User: A tyrosine sits on a strand of the bacterial ribonuclease P protein component, in a site rich in lysine and arginine. What does a nanobody need to bind there?

Target: MRLFSFKKEERILKKQEFIALNLHGKRYYTKNFIVIIRENRRDITRLGITVSKRVGDSVKRNRIKRLIREFFRLNKQQIPRGYDVIIIALKGSDTFNFLKVQEELGNLLIKTDGPFL

Starting nanobody: QVQLQESGGGLVQPGGSLRLSCAASGFTFDTIRMSWVRQAPGEGREWVSSIILDDDLIYYADSVKGRFTIARDNVKNTLYLLMDSLKSDDTAVYYCAKEVYDRSRLKAHTYWGQGTQVTVSS

Expert: Every structure and every shift in binding here comes from computation, not experiment. Numbering runs sequentially along each chain, without an antibody scheme.

That tyrosine, target Tyr29, meets Tyr101 and Ala108 of the binder's CDR3 loop. CDR2 reaches from the target helix bearing Ile19 and Asn22 across to Lys53, while Asp30 in CDR1 pairs with target Arg54.

User: What do R33F, M34E, V100I and L106G do to the binder?

Expert: The variant ranks worse than the start and cannot be placed reliably. Binder Arg33 loses the side chain that hydrogen-bonds to the target's Asn22 backbone, and glycine cannot replace Leu106 against target Thr30 and Lys31. Binder Met34 and Val100 have no steady target contacts to lose.

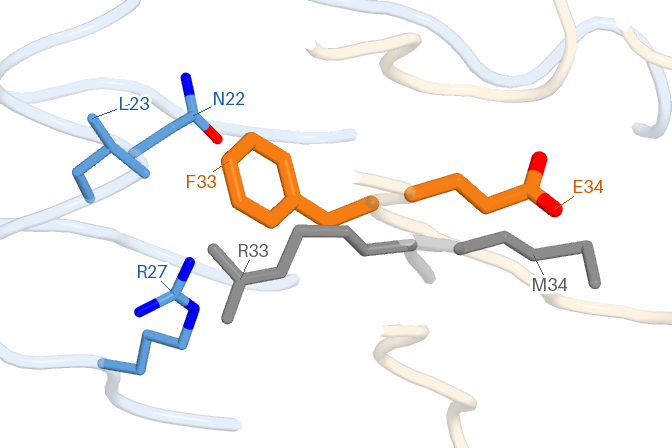
R33F and M34E, with old side chains gray, new ones orange, and target Asn22, Leu23 and Arg27 blue. Only one of the repeated predictions is pictured each time, with dashes for its possible hydrogen bonds; the discussion ignores those that don't recur across predictions.

User: How about I58Y, Y59L and E99V?

Expert: These are predicted to be strongly deleterious, leaving the pose uncertain. In the start, binder Tyr59 rests against target Lys15 and Ile19, which a smaller leucine may cover less well. Binder Ile58 and Glu99 only graze the target, though E99V removes a negative charge near target Arg27.

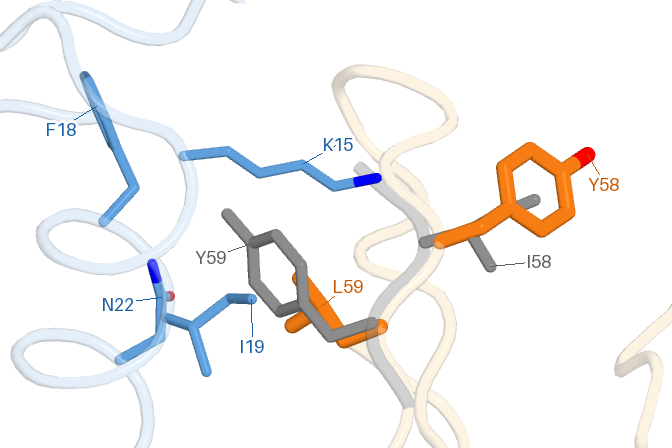
Y59L and I58Y, overlaid on the earlier pose beside target Lys15, Phe18 and Ile19.

User: And R33E, L53I, D54E and Y101N?

Expert: The modelled interaction gets much weaker, with no dependable pose. Binder Tyr101 lies against target Tyr29 and Leu90 and hydrogen-bonds to the Thr30 backbone, a role asparagine is probably too small to fill. The CDR2 changes may also disturb contacts with target Ser52, Lys53 and Ile88.

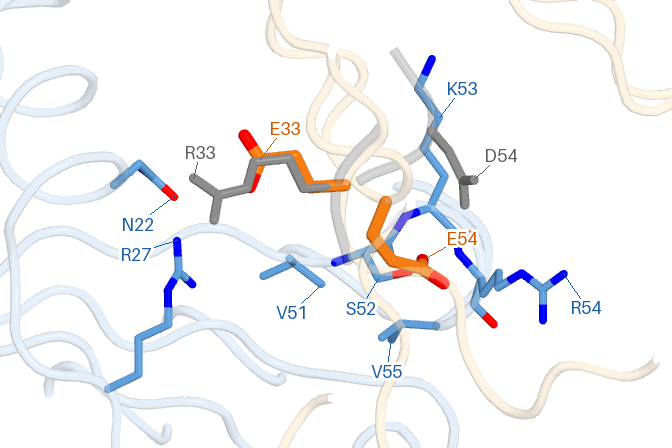
D54E and R33E, overlaid on the earlier pose near target Asn22, Arg27 and Lys53.

User: What happens with R33T, D56Q, E99T and Y101R?

Expert: This ranks far worse, and its placement is unresolved. Glutamine cannot keep binder Asp56's salt bridge to target Lys53. Removing acids and swapping the Tyr101 ring for a positive side chain plausibly suits this basic surface poorly.

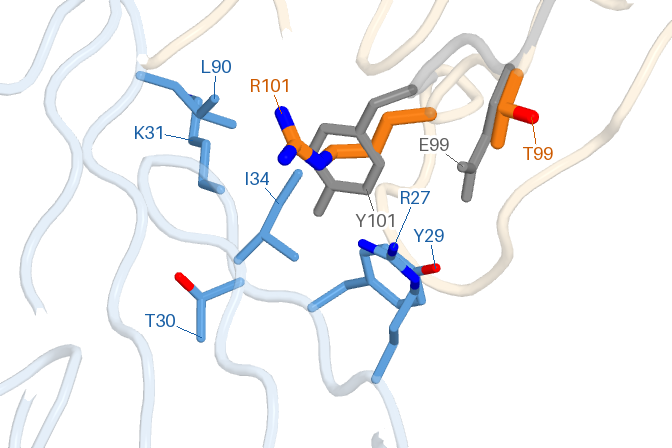
Y101R and E99T, overlaid on the earlier pose by target Arg27, Tyr29 and Leu90.

User: What about D54N, Y101H, R103P and L106K?

Expert: The set is predicted to be highly deleterious. No trustworthy pose emerges, but the starting contacts suggest a reason: binder Arg103 hydrogen-bonds to the target backbone at Lys31 and Lys91, which proline's side chain cannot do. L106K also brings positive charge toward target Lys31.

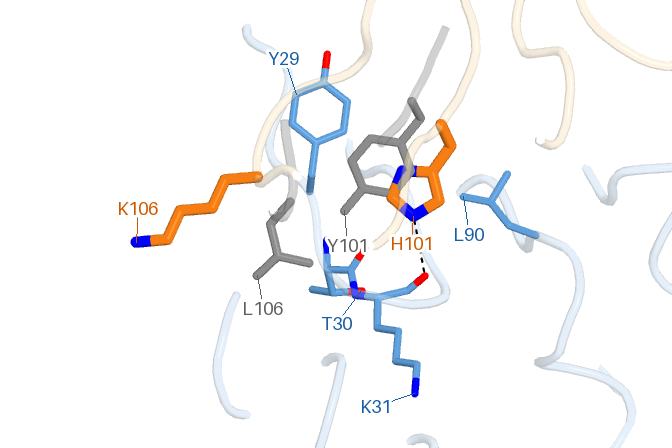
Y101H and L106K beside target Tyr29, Thr30, Lys31 and Leu90.

User: How do D30S, I52L and E99N fare?

Expert: They rank far worse, without a settled pose. Serine cannot reproduce binder Asp30's salt bridge to target Arg54, and E99N removes another acid. Lost charge pairing may be responsible, although I52L also reshapes the side chain touching target Asn22.

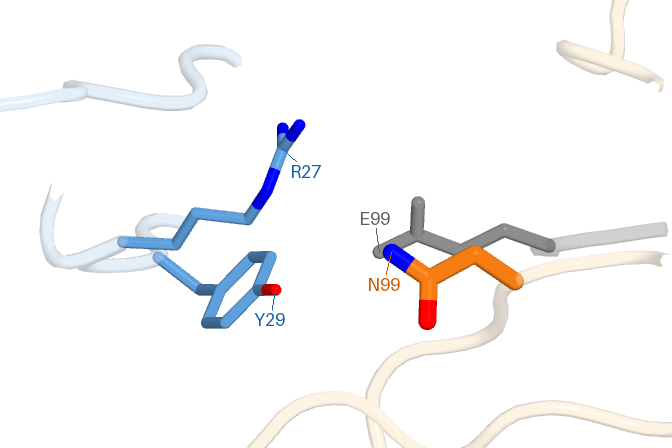
E99N, overlaid on the earlier pose next to target Arg27 and Tyr29.

User: And I32W, D54L, D56A and R103T?

Expert: The modelled interaction gets weaker, and the new contacts are uncertain. Tryptophan may be too bulky where binder Ile32 meets target Ile34. Alanine gives up the salt bridge to target Lys53, and threonine probably cannot reach the backbone groups held by binder Arg103.

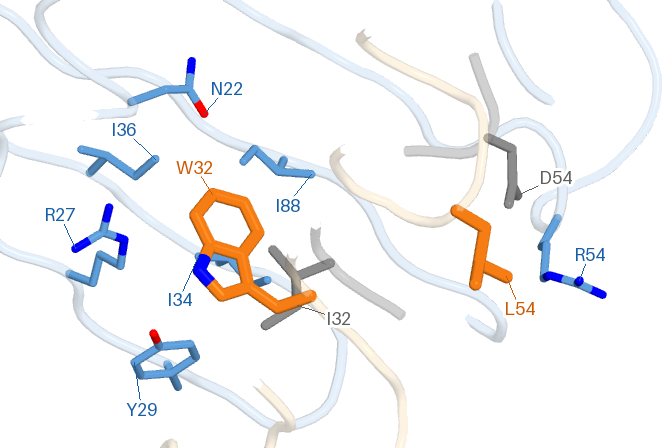
I32W and D54L with target Tyr29, Ile34, Arg54 and Ile88.

User: What do F29D, I52F and S104E do?

Expert: This variant ranks far better and becomes the current lead, so all three changes carry forward. Where binder Ile52 touches target Asn22, Phe52 also reaches Leu23, a nonpolar partner suited to its ring. Binder position 29, previously without steady contact, gains a backbone hydrogen bond to target Arg54. Binder Glu104, like the serine before it, makes no lasting contact.

The pose also shifts. Binder Thr28 gains a backbone hydrogen bond to target Arg54, and binder Asp30 hydrogen-bonds to target Ser52 and touches Leu90. Meanwhile, binder Arg33, Trp47 and Asp54 release target Asn22, Leu23 and Lys53, respectively. No single change can take the credit.

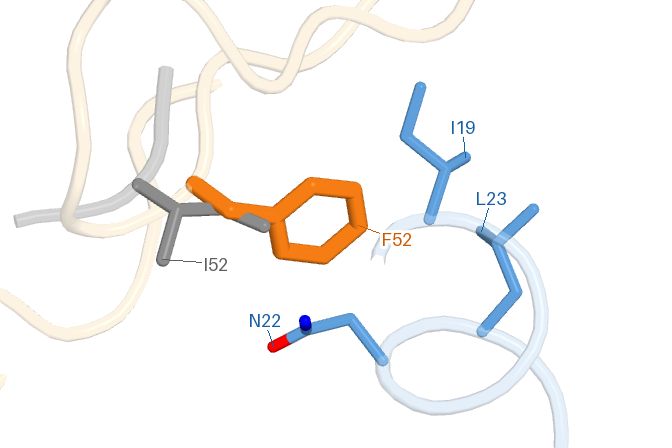
I52F beside target Ile19, Asn22 and Leu23.

User: From there, what about T28D, F52K, D54V and Y59W?

Expert: Together they are predicted to be strongly deleterious. Binder Lys52 only brushes the target, losing the ring's fit against Asn22 and Leu23. Binder Asp28 loses the backbone bond to target Arg54, and Asp30 its salt bridge there. New contacts, including binder Val54 with target Ser52 and Ile88 and binder Trp59 with target Asn22, apparently cannot compensate.

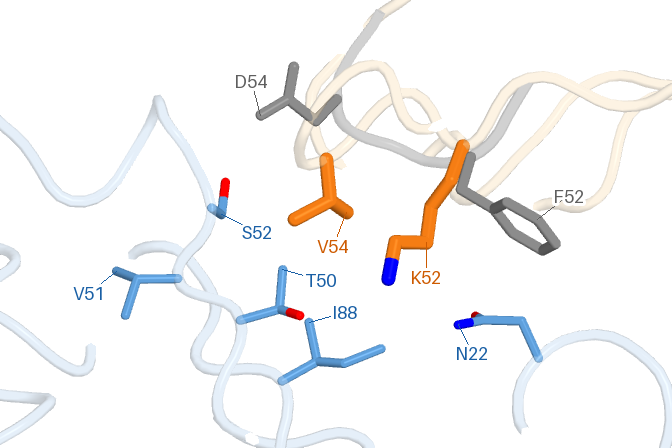
D54V and F52K near target Asn22, Ser52 and Ile88, with the old binder overlaid on the new pose.

User: And D30R, E99D, Y101W and A108F?

Expert: The result ranks far worse and has no reliable pose. D30R puts a positive charge where the current lead pairs with target Arg54, probably causing repulsion. E99D shortens the acid bridging to target Arg27, and the larger rings may crowd target Tyr29.

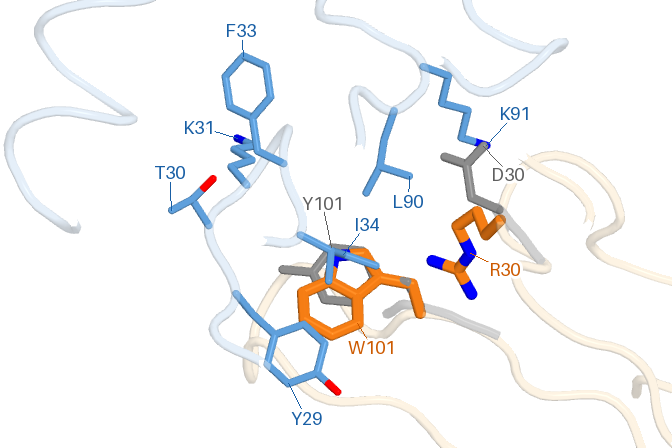
Y101W and D30R, overlaid on the earlier pose by target Tyr29, Leu90 and Lys91.

User: What comes of D29F, R33T, F52I and L106Q?

Expert: The modelled interaction gets much weaker. With binder positions 29 and 52 reverted, the pose shifts, the backbone bonds to target Arg54 disappear, and binder Ile52 misses target Leu23. Binder Gln106 touches target Lys31 as well as Thr30. This suggests that position 29, 52 or both matter, though the other changes cloud the comparison.

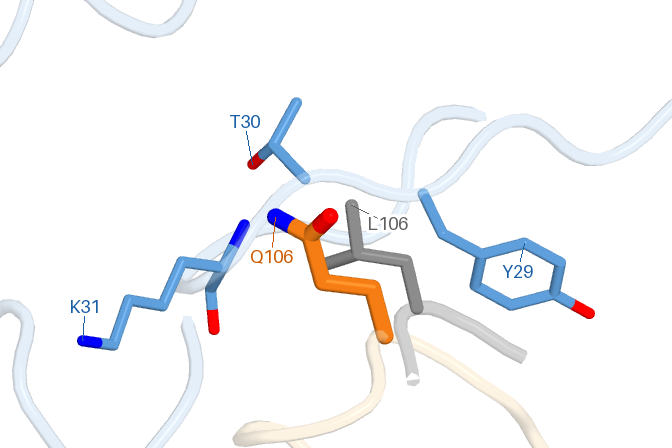
L106Q beside target Tyr29, Thr30 and Lys31.

User: How about L53I, L57D and R103G?

Expert: These rank far worse, with the placement in doubt. In the current lead, binder Leu57 nestles against target Lys15, Phe18 and Ile19, a largely greasy patch that probably disfavors aspartate. Glycine also removes binder Arg103's hydrogen-bonding side chain, and L53I alters the shape facing target Thr50 and Ser52.

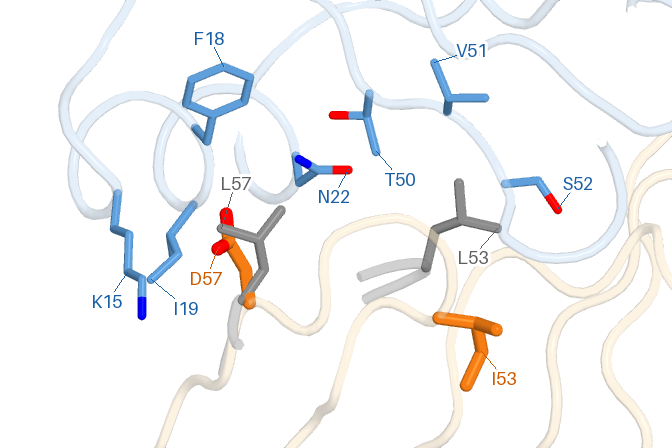
L57D and L53I, overlaid on the earlier pose near target Phe18, Ile19 and Thr50.

User: And R33K, L53F, D54G and D55E?

Expert: They are predicted to be very deleterious, and no clear pose explains why. Phenylalanine may not fit where binder Leu53 meets target Thr50 and Ser52, and glycine may loosen CDR2. The other changes preserve charge.

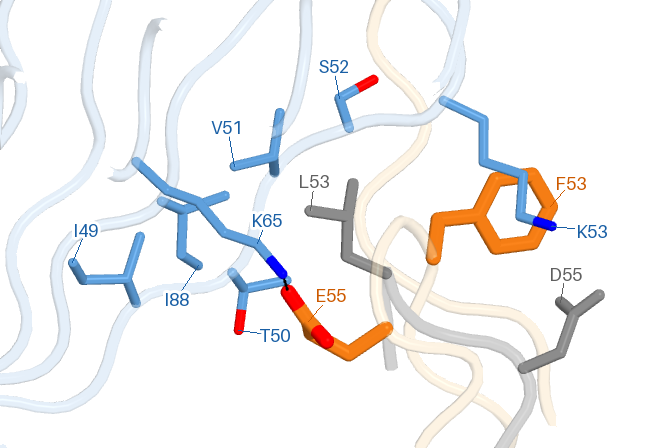
L53F and D55E with target Thr50, Ser52, Lys53 and Ile88.

User: What about T31D, D56S, L106W and T110L?

Expert: The variant ranks better, and all four changes pass into the current lead. Binder Leu106 touches only target Thr30, whereas Trp106 spreads across Tyr29, Thr30 and Lys31. That broader cover may outweigh D56S giving up a salt bridge to target Lys15, but it is not tested alone. Binder positions 31 and 110 make no steady contact before or after. Elsewhere, binder Arg33 no longer sits close to the like-charged target Arg27, and binder Asp30 loses its bond to the target's Lys91 backbone.

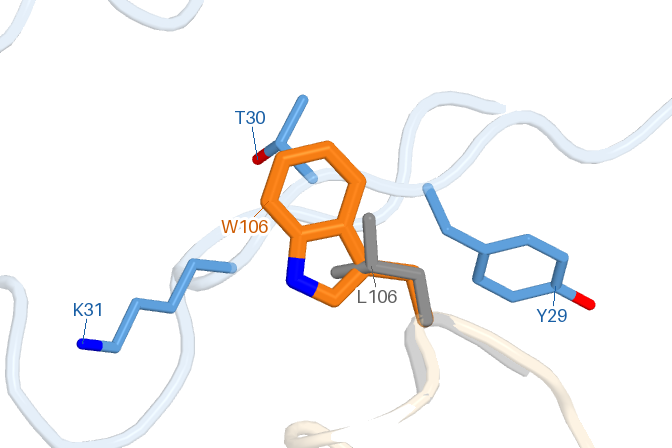
L106W beside target Tyr29, Thr30 and Lys31.

User: How do D29Q, D30S, F52W and L53H fare?

Expert: The modelled interaction gets far weaker, leaving no credible pose. D30S again removes the charge paired with target Arg54. Tryptophan may overfill binder Phe52's place on the helix, and histidine is more polar than the leucine against target Ile88.

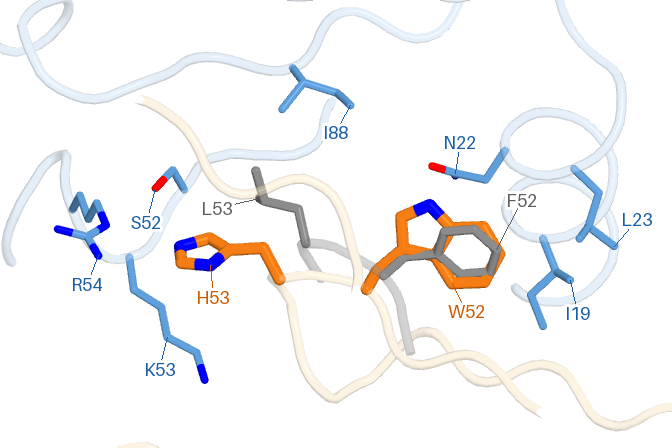
F52W and L53H, overlaid on the earlier pose by target Asn22, Leu23, Ser52 and Ile88.

User: And F52M, L53V, D55E and W106F?

Expert: This ranks worse, although the new side chains keep their predecessors' partners. Binder Met52 even adds target Ile19, and binder Val53 adds target Thr50, so these contacts do not explain the drop. The cost may lie elsewhere: binder Asp30 loses its salt bridge to target Arg54, and binder Arg33 again approaches target Arg27.

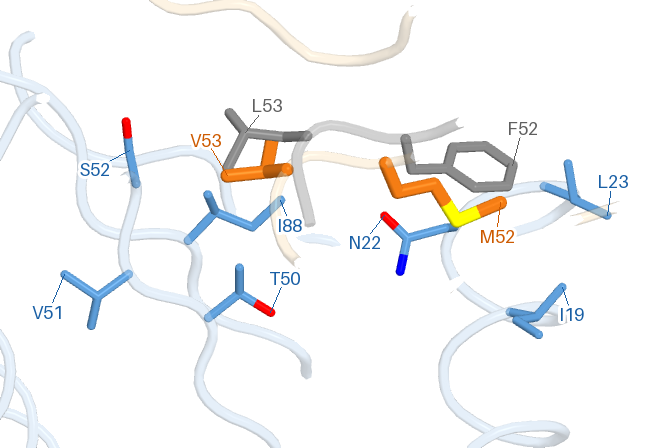
L53V and F52M among target Ile19, Leu23, Thr50 and Ile88.

User: What happens with D29N, S56L, Y59T and Y101W?

Expert: The combination is predicted to be strongly deleterious, and its geometry is uncertain. Threonine may fall short of target Leu23, which binder Tyr59 now touches, and tryptophan lacks binder Tyr101's hydroxyl and shape. Binder Asp29 and Ser56 have only glancing contacts to lose.

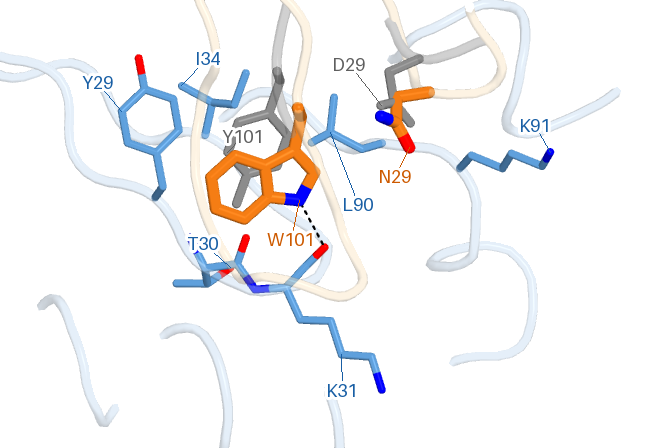
Y101W and D29N with target Tyr29, Thr30, Ile34 and Leu90.

User: How about T28S, D29N, Y59G and R103K?

Expert: They rank far worse. Binder Ser28 loses the backbone bond to target Lys91, binder Asn29 makes no steady contact, and binder Gly59 gives up target Leu23. Binder Lys103 still bonds to target Asn32 and the Lys91 backbone but misses the Lys31 backbone, perhaps because lysine lacks arginine's broad, forked tip.

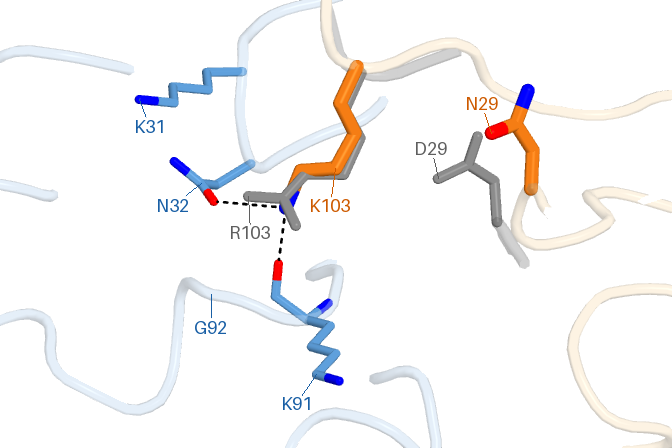
R103K and D29N near target Lys31, Asn32 and Lys91.

User: Which design is best overall?

Expert: The current lead, carrying F29D, T31D, I52F, D56S, S104E, L106W and T110L, ranks far better than the start and has a confidently predicted interface.

Its sequence: QVQLQESGGGLVQPGGSLRLSCAASGFTDDDIRMSWVRQAPGEGREWVSSIFLDDSLIYYADSVKGRFTIARDNVKNTLYLLMDSLKSDDTAVYYCAKEVYDRERWKAHLYWGQGTQVTVSS

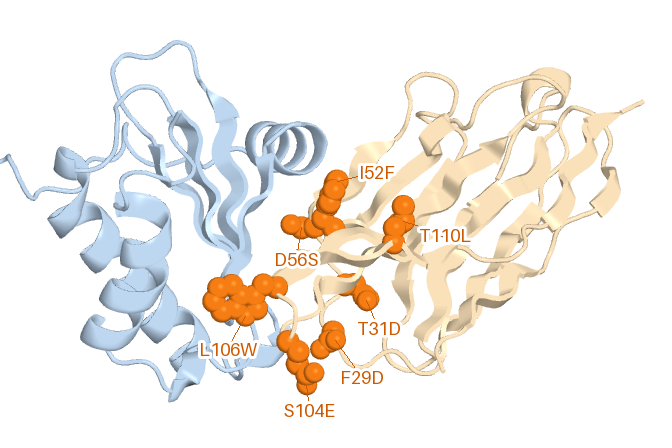
The whole final complex, with the target pale blue, the binder pale orange and side chains that differ from the start as orange spheres.

User: So what does this target want from a binder?

Expert: The predictions favor nonpolar contacts bordered by well-placed acids. On the target helix, binder Phe52 and Tyr59 cover Leu23, while binder Leu57 meets Phe18 and Ile19. The binder's aliphatic Ile32 and Leu53 sit against target Ile34 and Ile88, respectively. Around target Tyr29, the favored binder residues are aromatic Tyr101 and Trp106, with Arg103 hydrogen-bonding to neighboring target loops. Binder Asp30, Asp55 and Glu99 pair with target Arg54, Lys53 and Arg27, in that order.

The predictions disfavor removing the acid at binder position 30, putting charge at 52 or 57, shrinking Tyr59, or replacing Leu53, Tyr101 or Arg103, even with similar residues. Because every variant combines several changes, each of these preferences remains an inference.